The target was a DJ-1 family protein from Campylobacter.

Target sequence: MANVAVILAQGFEEIEAISVIDVLRRGGVNVLALGLDGLEIKGAHGLSVMADGLFEKTDFGQIDMIILPGGLPGADNLAKNTRLKELLADFNAKGKKLGAICAAPMVLGRAGTISGAYTCYPGFESQVSQDAPSQDNVVTNMNITTSRGPATAMEFALACLSELTSKQNADEIAKGLLFNK

Starting minibinder: DEREAALRRFRRLLRRLIRLYKNGGSKEEIQEISDQIFEMFENGDDELIKELWDEYYYYVGAQLADDDQ

Structure prediction before any mutation:
């Protein structure tokens, strides 16, 4: 059974975070929604959530994937956290999975984890990598999955589910969600 | 005032960024404008950052997503 940490900072994108958490849990993944700097996290558009736990008190030894929702100031707050930056670099060095959507791929870029294909919110490319971006809705390159924004959040979540479990499982969940493809 | 001046500067930077993307600006030109935009994202208070992001999201997304190739 896969274990995922979704890191919530003040100003996170609500659609992206909730889509990932909800879809992965439907798919049988253990998801911890972790507050970066507290348990009550307010999104960029005013929705507050109570996290499952604190980032700083979590043992990442059993976590298979870290997923970063976008939004601003959410992604700024993620990028400023030195402990998160070091953790992301460590996950990447070990080949453990990373995900980021919208503005959040810049957090992966600043941690030195992006090489080769990726995507992000339009206009963020220079903040992510010197490599050429893809314009696909979702890009999985080795251990890293990236996506573009709130409207691609469901595809991103299903891609992460596929990487963590199987394409068959992700397809079954997509059917149940009425995801039209 | 200070807030209004920040918004005017930000919109000017957005227009330049969009123009560079649409007209095939150099990597260096795009990086320079992007760095100025992200400096504003990093240095603003939370309310200003939220307002700047709403502007970015609305204008840049609409323009660059329509012209994604």
């Amino acid at each position: 059974m896969a274990n995922v940490a979704v890191i919530l900072a003040q100003g996170f994108e609500e659609i992206e975070a909730i889509s990932v958490i909800d879809v992965l849990r439907r798919g049988g993944v253990n998801v911890l929604a972790l507050g970066l700097d507290g348990l009550e996290i307010k999104g960029a558009h005013g929705l507050s959530v109570m996290a499952d736990g604190l980032f700083e008190k979590t043992d990442f030894g059993q976590i298979d994937m870290i997923i970063l929702p976008g939004g601003l100031p959410g992604a700024d707050n993620l990028a400023k956290n030195t402990r998160l930056k070091e953790l992301l670099a460590d996950f990447n060095a070990k080949g453990k999975k990373l995900g980021a959507i919208c503005a959040a791929p810049m957090v992966l870029g600043r941690a030195g984890t992006i090489s080769g294909a990726y995507t992000c919110y339009p206009g963020f490319e220079s903040q992510v990598s010197q490599d050429a971006p893809s314009q696909d809705n979702v890009v999985t390159n080795m251990n890293i999955t990236t996506s573009r924004g709130p409207a691609t959040a469901m595809e991103f979540a299903l891609a992460c589910l596929s990487e963590l479990t199987s394409k068959q499982n992700a397809d079954e969940i997509a059917k149940g969600l009425l995801f039209n493809k | 005032d200070e807030r209004e001046a920040a918004l005017r500067r930000f919109r000017r930077l957005l227009r330049r960024l969009i123009r560079l993307y649409k007209n095939g600006g150099s990597k260096e030109e795009i990086q320079e404008i992007s760095d100025q935009i992200f400096e504003m994202f990093e240095n603003g208070d939370d309310e200003l950052i939220k307002e700047l992001w709403d502007e970015y999201y609305y204008y840049v997304g609409a323009q660059l997503a329509d012209d994604d190739q």

All structures and binding outcomes described here were predicted by computation, not measured.

## Round 1: Q31F + D54L

In the binder's second helix, Q31 rested against target S126 and hydrogen-bonded to its backbone. D54, in the third helix, only grazed target H45. With both replaced, predicted affinity was lower, and the starting design was kept. The variant could not be placed reliably on the target. Exchanging two polar side chains for hydrophobic ones may have suited these polar neighbours poorly, but neither substitution was tested alone.

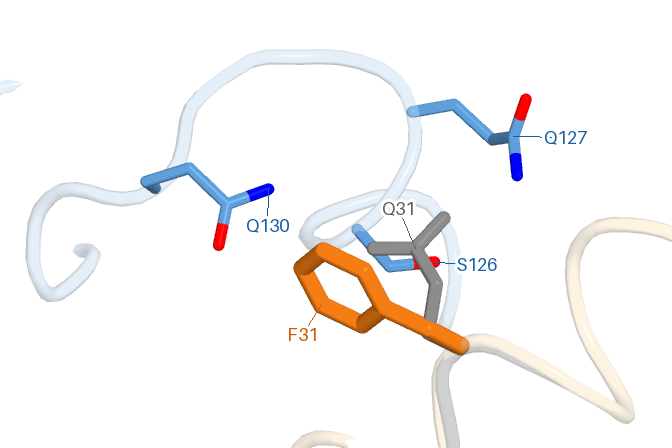
Q31F laid onto the earlier design's pose, with the old side chain gray, the new one orange and target S126, Q127 and Q130 blue. Here and below, any dashes link polar atoms that lie close in one sampled model; the description keeps to bonds found in a majority of the models.

## Round 2: F38I + Y57Q

F38, in the second helix, lay against target M106, F124 and Q127, while Y57, in the third, touched target Y121 and P150. This pair was expected to help, and the variant became the best design so far.

I38 kept F124 and Q127, and Q57 kept Y121. Binder F41 now reached target F124, and binder E42 came near the similarly charged target D76. Binder D35 gained a hydrogen bond to target S126, while binder Y21 and S34 lost their hydrogen bonds to the target. The smaller side chains may have let the helices settle more comfortably, though the credit could not be divided.

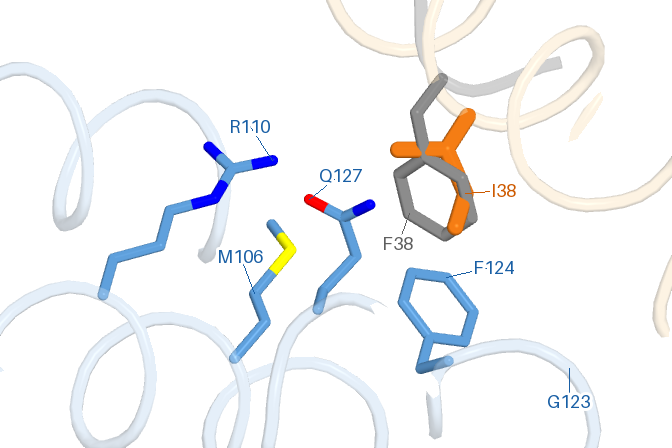
F38I with target M106, F124 and Q127.

## Round 3: W53F

W53, in the third helix, sat among target L72, C102, Y121 and F124. Substituting phenylalanine left predicted affinity about the same, so tryptophan stayed. F53 lost Y121 but held the other contacts, which suggested that a smaller nonpolar ring could cover this largely hydrophobic patch adequately.

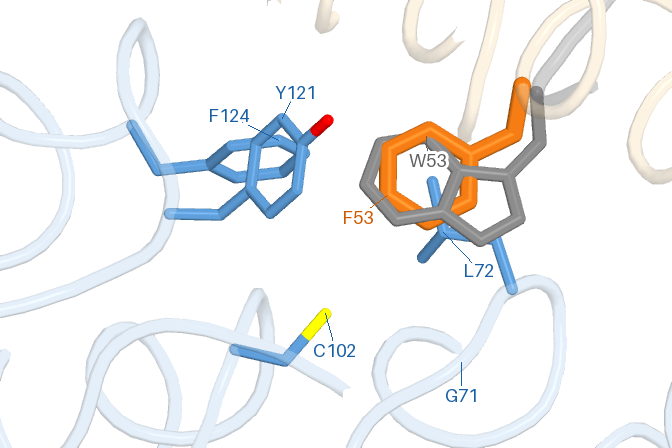
W53F among target L72, C102, Y121 and F124.

## Round 4: D54Y

In the best design so far, D54 formed a hydrogen bond with target H45. The tyrosine variant was expected to be a much weaker binder and was dropped. No dependable model of its complex emerged. A short carboxylate can accept a hydrogen bond from histidine, and the bulky ring may have broken that pairing or crowded the site.

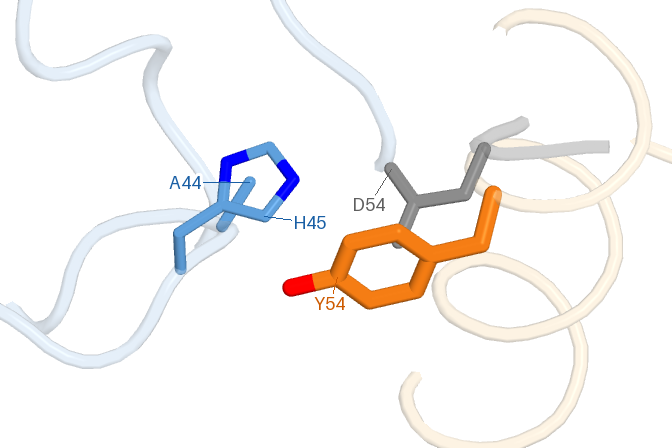
D54Y laid onto the earlier design's pose, beside target A44 and H45.

## Round 5: Y21S + W53Y

Y21, in the first helix, made only glancing contact with target G123, and W53 occupied the patch formed by target L72, C102, Y121 and F124. Predicted affinity was far lower, and neither substitution was kept.

S21 had no stable contact, while Y53 touched target G71, L72 and F124 but missed C102 and Y121. Binder V60 gained target Y121, and binder L64 left target P122. Since phenylalanine had been tolerated at 53, tyrosine's hydroxyl may have been costly to bury. However, removing the ring at 21 could also have been responsible.

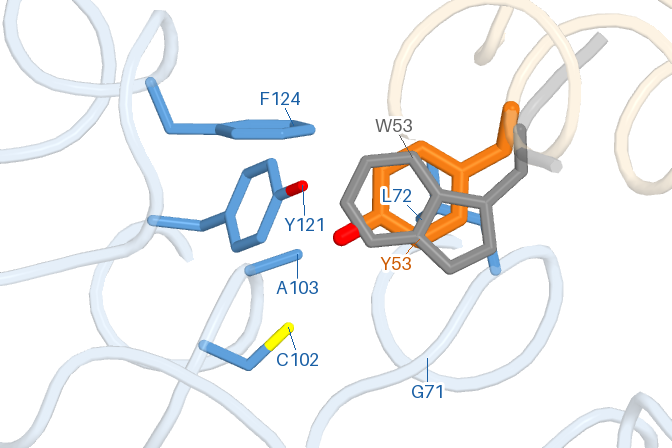
W53Y with target G71, L72, C102, Y121 and F124.

## Round 6: W53T + V60L

Both positions lay in the third helix, where W53 covered target L72, C102, Y121 and F124, and V60 just brushed target Y121 and P122. The substitutions were expected to hurt badly and were discarded. The variant's placement was uncertain. Threonine was probably too small to stand in for an aromatic ring, although the larger leucine at 60 may have contributed.

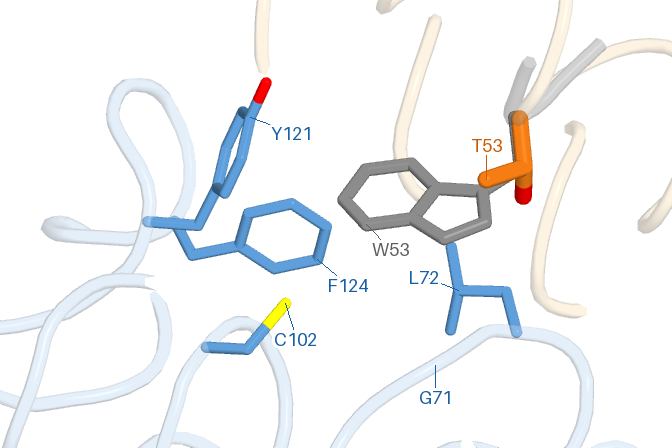
W53T superimposed on the earlier design's pose, near target L72, C102, Y121 and F124.

## Round 7: I38Y

I38, introduced in round 2, touched target F124 and Q127. With tyrosine there, the design was expected to be a weaker binder, so isoleucine remained.

Y38 contacted target M106, R110 and Q127 and hydrogen-bonded to R110, and binder Y21, S34 and Y56 gained hydrogen bonds too. Yet both Y38 and binder F41 were out of contact with target F124, and binder D35 lost its bond to target S126. Packing around F124 may have mattered more than the added hydrogen bonds, which often merely replace bonds to water.

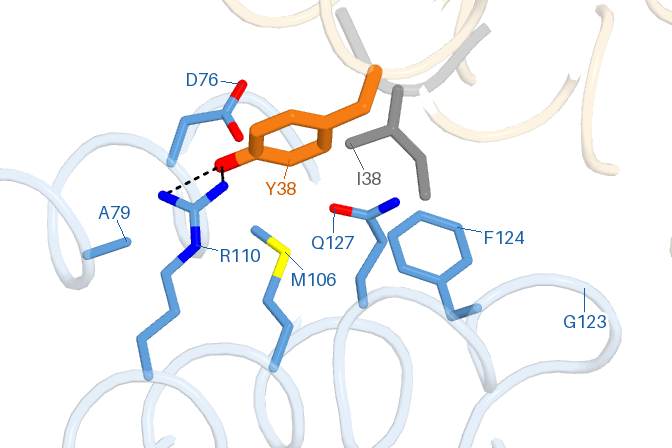
I38Y with target M106, R110, F124 and Q127.

## Round 8: F41L + D54Y

From the second helix, F41 bridged target L72 and F124, while D54 hydrogen-bonded to target H45. Predicted affinity fell sharply, and the pair was rejected. No trustworthy binding arrangement was found. Because D54Y alone had caused a large drop in the same design, this round revealed little about leucine at 41.

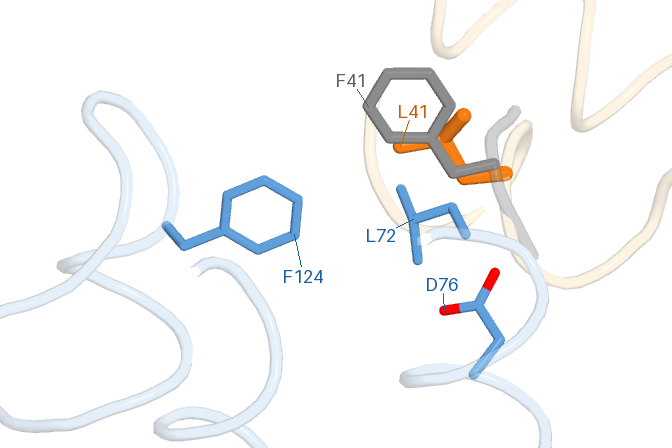
F41L beside target L72, D76 and F124.

## Round 9: K27R + D67N

K27, in the second helix, donated a hydrogen bond to the backbone of target Q130. D67, at the end of the third helix, had no consistent partner on the target. The variant was expected to be a stronger binder, and both substitutions were carried forward.

R27 bonded to the backbone of target Q130 and D131 and leaned on A132 in the same loop. Binder S34 also gained packing and a backbone hydrogen bond with target G123, while N67 remained unengaged. Arginine's broad guanidinium group can reach neighbouring backbone carbonyls, making it the likelier contributor, but its effect was not isolated.

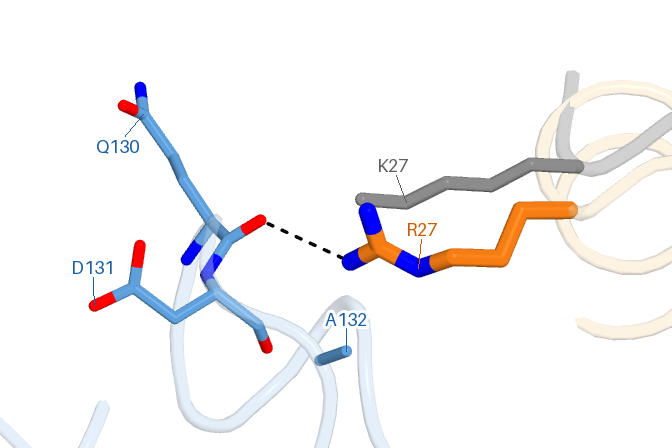
K27R alongside target Q130, D131 and A132.

## Round 10: W53F

In the new best design so far, W53 still met target L72, C102, Y121 and F124. Phenylalanine was again expected neither to help nor to hurt, and was not adopted. F53 exchanged contact with target Y121 for G71 and kept the rest, so reaching Y121 from this position appeared dispensable.

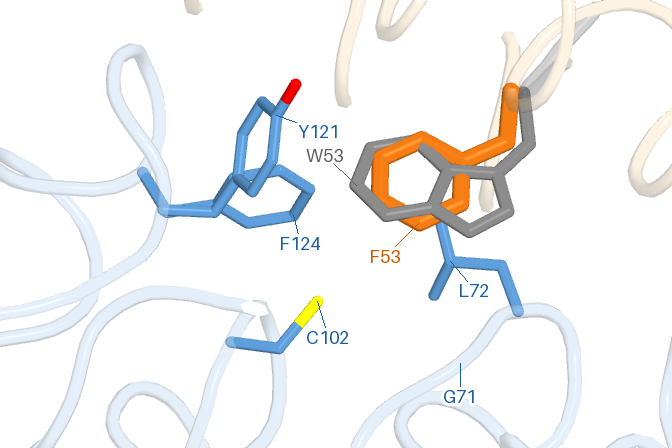
W53F with target G71, L72, C102, Y121 and F124.

## Round 11: D68E

D68, in the binder's C-terminal tail, had no lasting target contact at this stage. Lengthening it to glutamate left predicted affinity essentially unchanged, and aspartate was retained. E68 found no partner either, as seemed reasonable for a substitution that preserved the charge of an unengaged residue.

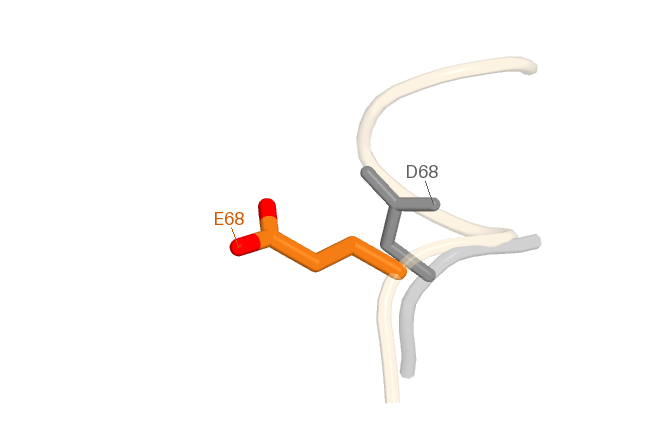
D68E, with no target residue close enough to draw.

## Round 12: E42S + Y56F

E42, in the second helix, formed a salt bridge with target R110 while lying near the negatively charged target D76. Y56, in the third, touched target Y121 and hydrogen-bonded to the backbone of target P122. Together the substitutions were expected to hurt greatly, and they were set aside.

S42 hydrogen-bonded to D76 but gave up the salt bridge. F56 lay against target Y121, G123 and F124 but lost the bond to P122. Binder R27 also lost its bond to target D131, and binder S34 left G123. The lost polar interactions probably outweighed any relief from charge repulsion, though either substitution could have dominated.

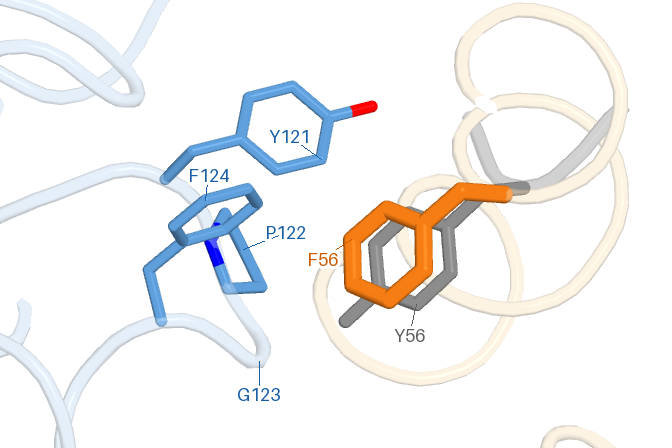
Y56F beside target Y121, P122, G123 and F124.

## Round 13: I38V + E42D

I38 rested on target F124 and Q127, and E42, one helical turn away, paired with target R110 near D76. Shortening each by one carbon gave lower predicted affinity, so the longer residues stayed. V38 and D42 kept the same partners, and the contacts therefore did not explain the loss. Looser packing or poorer salt-bridge geometry was possible.

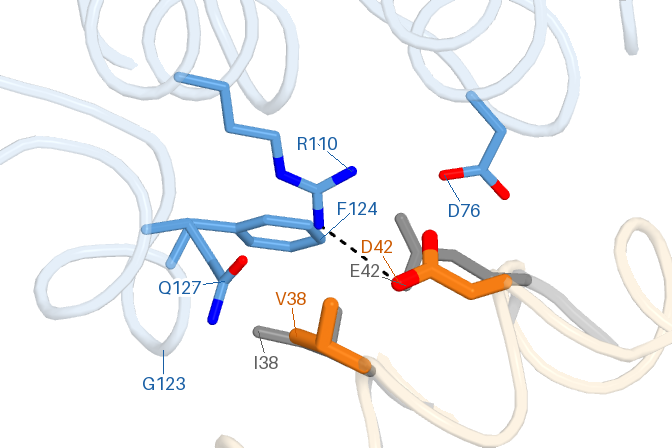
I38V + E42D with target D76, R110, F124 and Q127.

## Round 14: I49T

I49, in the third helix, sat against L72 and P73 in a target loop. Predicted affinity was higher with threonine, and this variant became the best design so far. T49 touched the same residues, leaving no clear explanation in the contacts. Threonine is branched like isoleucine but smaller and more polar, which may have suited a position partly exposed to water.

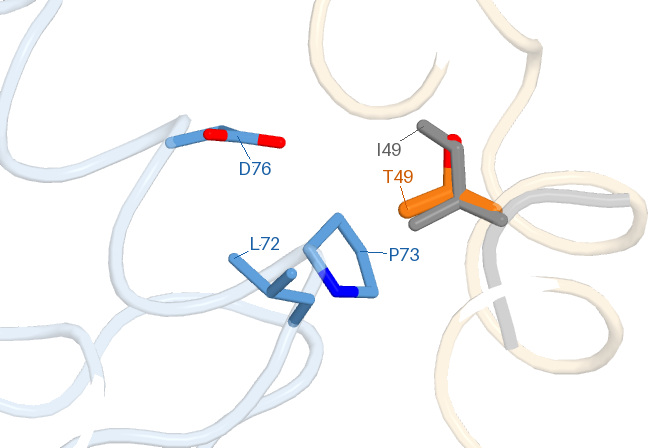
I49T next to target L72, P73 and D76.

## Round 15: R27V + F41L

R27 held the backbone of target Q130 and D131 and touched A132, while F41 spanned target L72 and F124. The resulting design was expected to be a far weaker binder and was not kept. Its position on the target could not be modelled with confidence. Valine's side chain could not supply arginine's hydrogen bonds, and leucine lacked phenylalanine's broad ring, so either or both might have caused the drop.

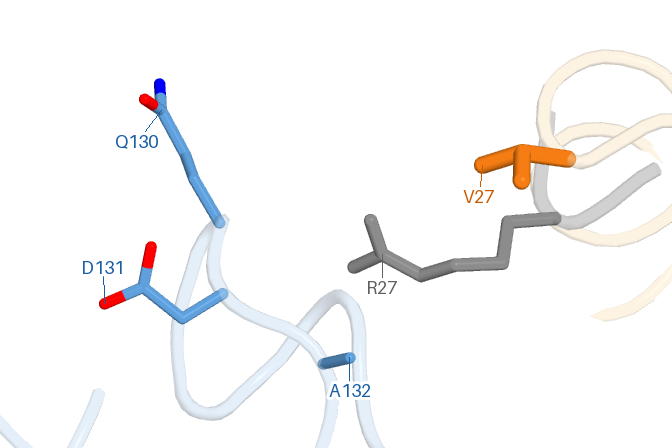
R27V laid onto the earlier design's pose, near target Q130, D131 and A132.

## Round 16: D68E

The tail substitution was repeated with T49 in place, and D68 again started without a regular target contact. Predicted affinity stayed about level, so the best design so far stood. E68 was likewise unengaged, supporting the inference that side-chain length mattered little here.

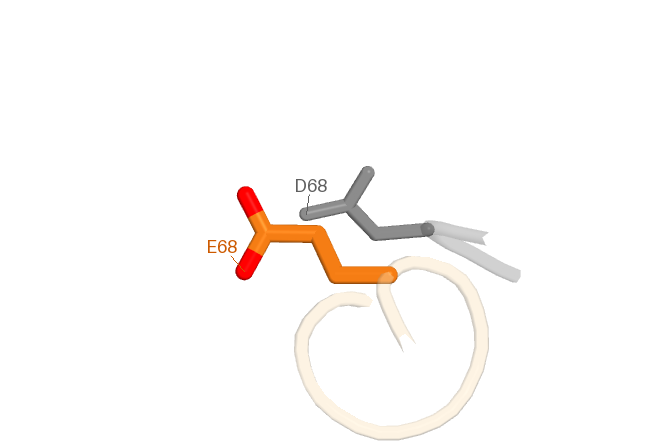
D68E, with no target residue near enough to be shown.

## Round 17: W53F + D68E

W53 lay against target L72, C102, Y121 and F124, whereas D68 had no settled partner. The combination was expected to make little difference and was not carried forward. F53 contacted target G71, L72, C102 and F124, and E68 remained free. Substitutions that had been neutral separately were also neutral together, probably because they acted independently.

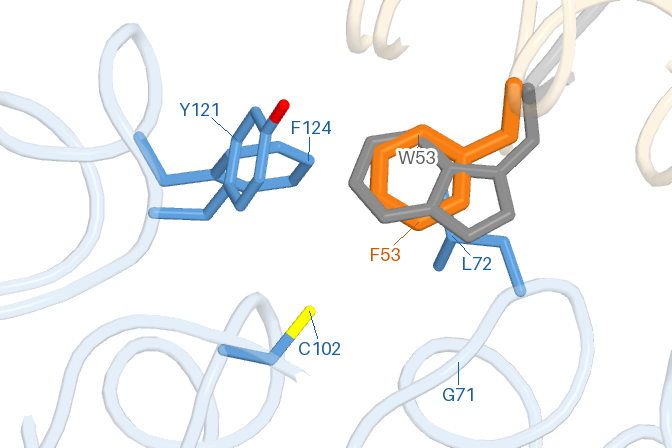
W53F amid target G71, L72, C102, Y121 and F124.

## Round 18: F41A + Q57Y

F41 touched target L72 and F124, and Q57, here returned to its starting tyrosine, touched target Y121. Predicted affinity was much lower, and both substitutions were rejected.

A41 made no persistent contact, Y57 reached L72 as well as Y121, and the binder shifted on the target. Binder Y21 and R27 gained hydrogen bonds to target E125 and S129 respectively, but R27 left target A132 and binder S34 left target G123. Removing the ring at 41 plausibly cost a hydrophobic anchor, although the added bulk at 57 could also have displaced the helices.

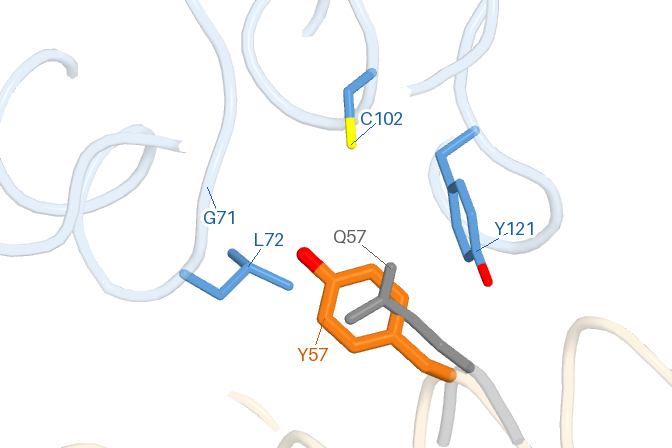
Q57Y with target G71, L72, C102 and Y121.

## The design and its target

The best design overall came from round 14 and carried K27R + F38I + I49T + Y57Q + D67N. It was expected to be a much stronger binder than the starting design, and its interface was predicted with confidence.

Final sequence: DEREAALRRFRRLLRRLIRLYKNGGSREEIQEISDQIIEMFENGDDELTKELWDEYQYYVGAQLADNDQ

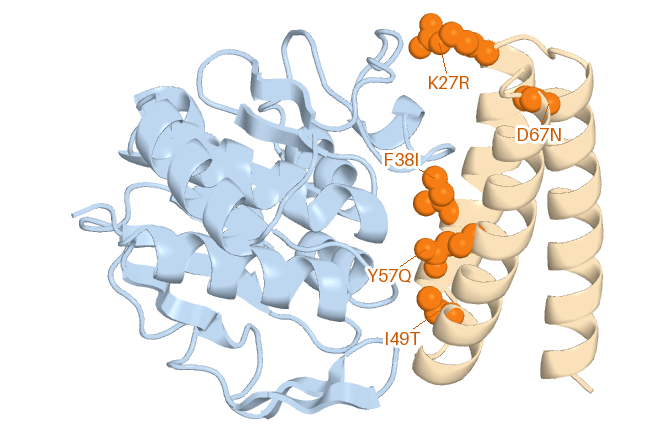
The whole final complex, with the target pale blue, the binder pale orange and side chains that differ from the start as orange spheres.

The predictions favored a hydrophobic centre built around target L72 and F124 by binder I38, F41 and W53. At 38, isoleucine did better than the bulkier tyrosine. At 53, tryptophan and phenylalanine served about equally. Variants with tyrosine or threonine at 53, or leucine or alanine at 41, fared far worse, although each carried a second substitution. At nearby 49, the small polar threonine was preferred to isoleucine.

Around that centre, the favored designs matched polar side chains to particular partners: R27 to the backbone of target Q130 and D131, E42 to target R110, D54 to target H45, and Y56 to the backbone of target P122, with Q57 resting on target Y121. Of these positions, only 54 was changed alone, so the other preferences were less certain. Tail position 68 accepted either acidic residue. Overall, the predictions argued against shrinking the aromatic anchors to aliphatic or small side chains, removing the surrounding hydrogen-bonding groups, or placing tyrosine at 38 or 54.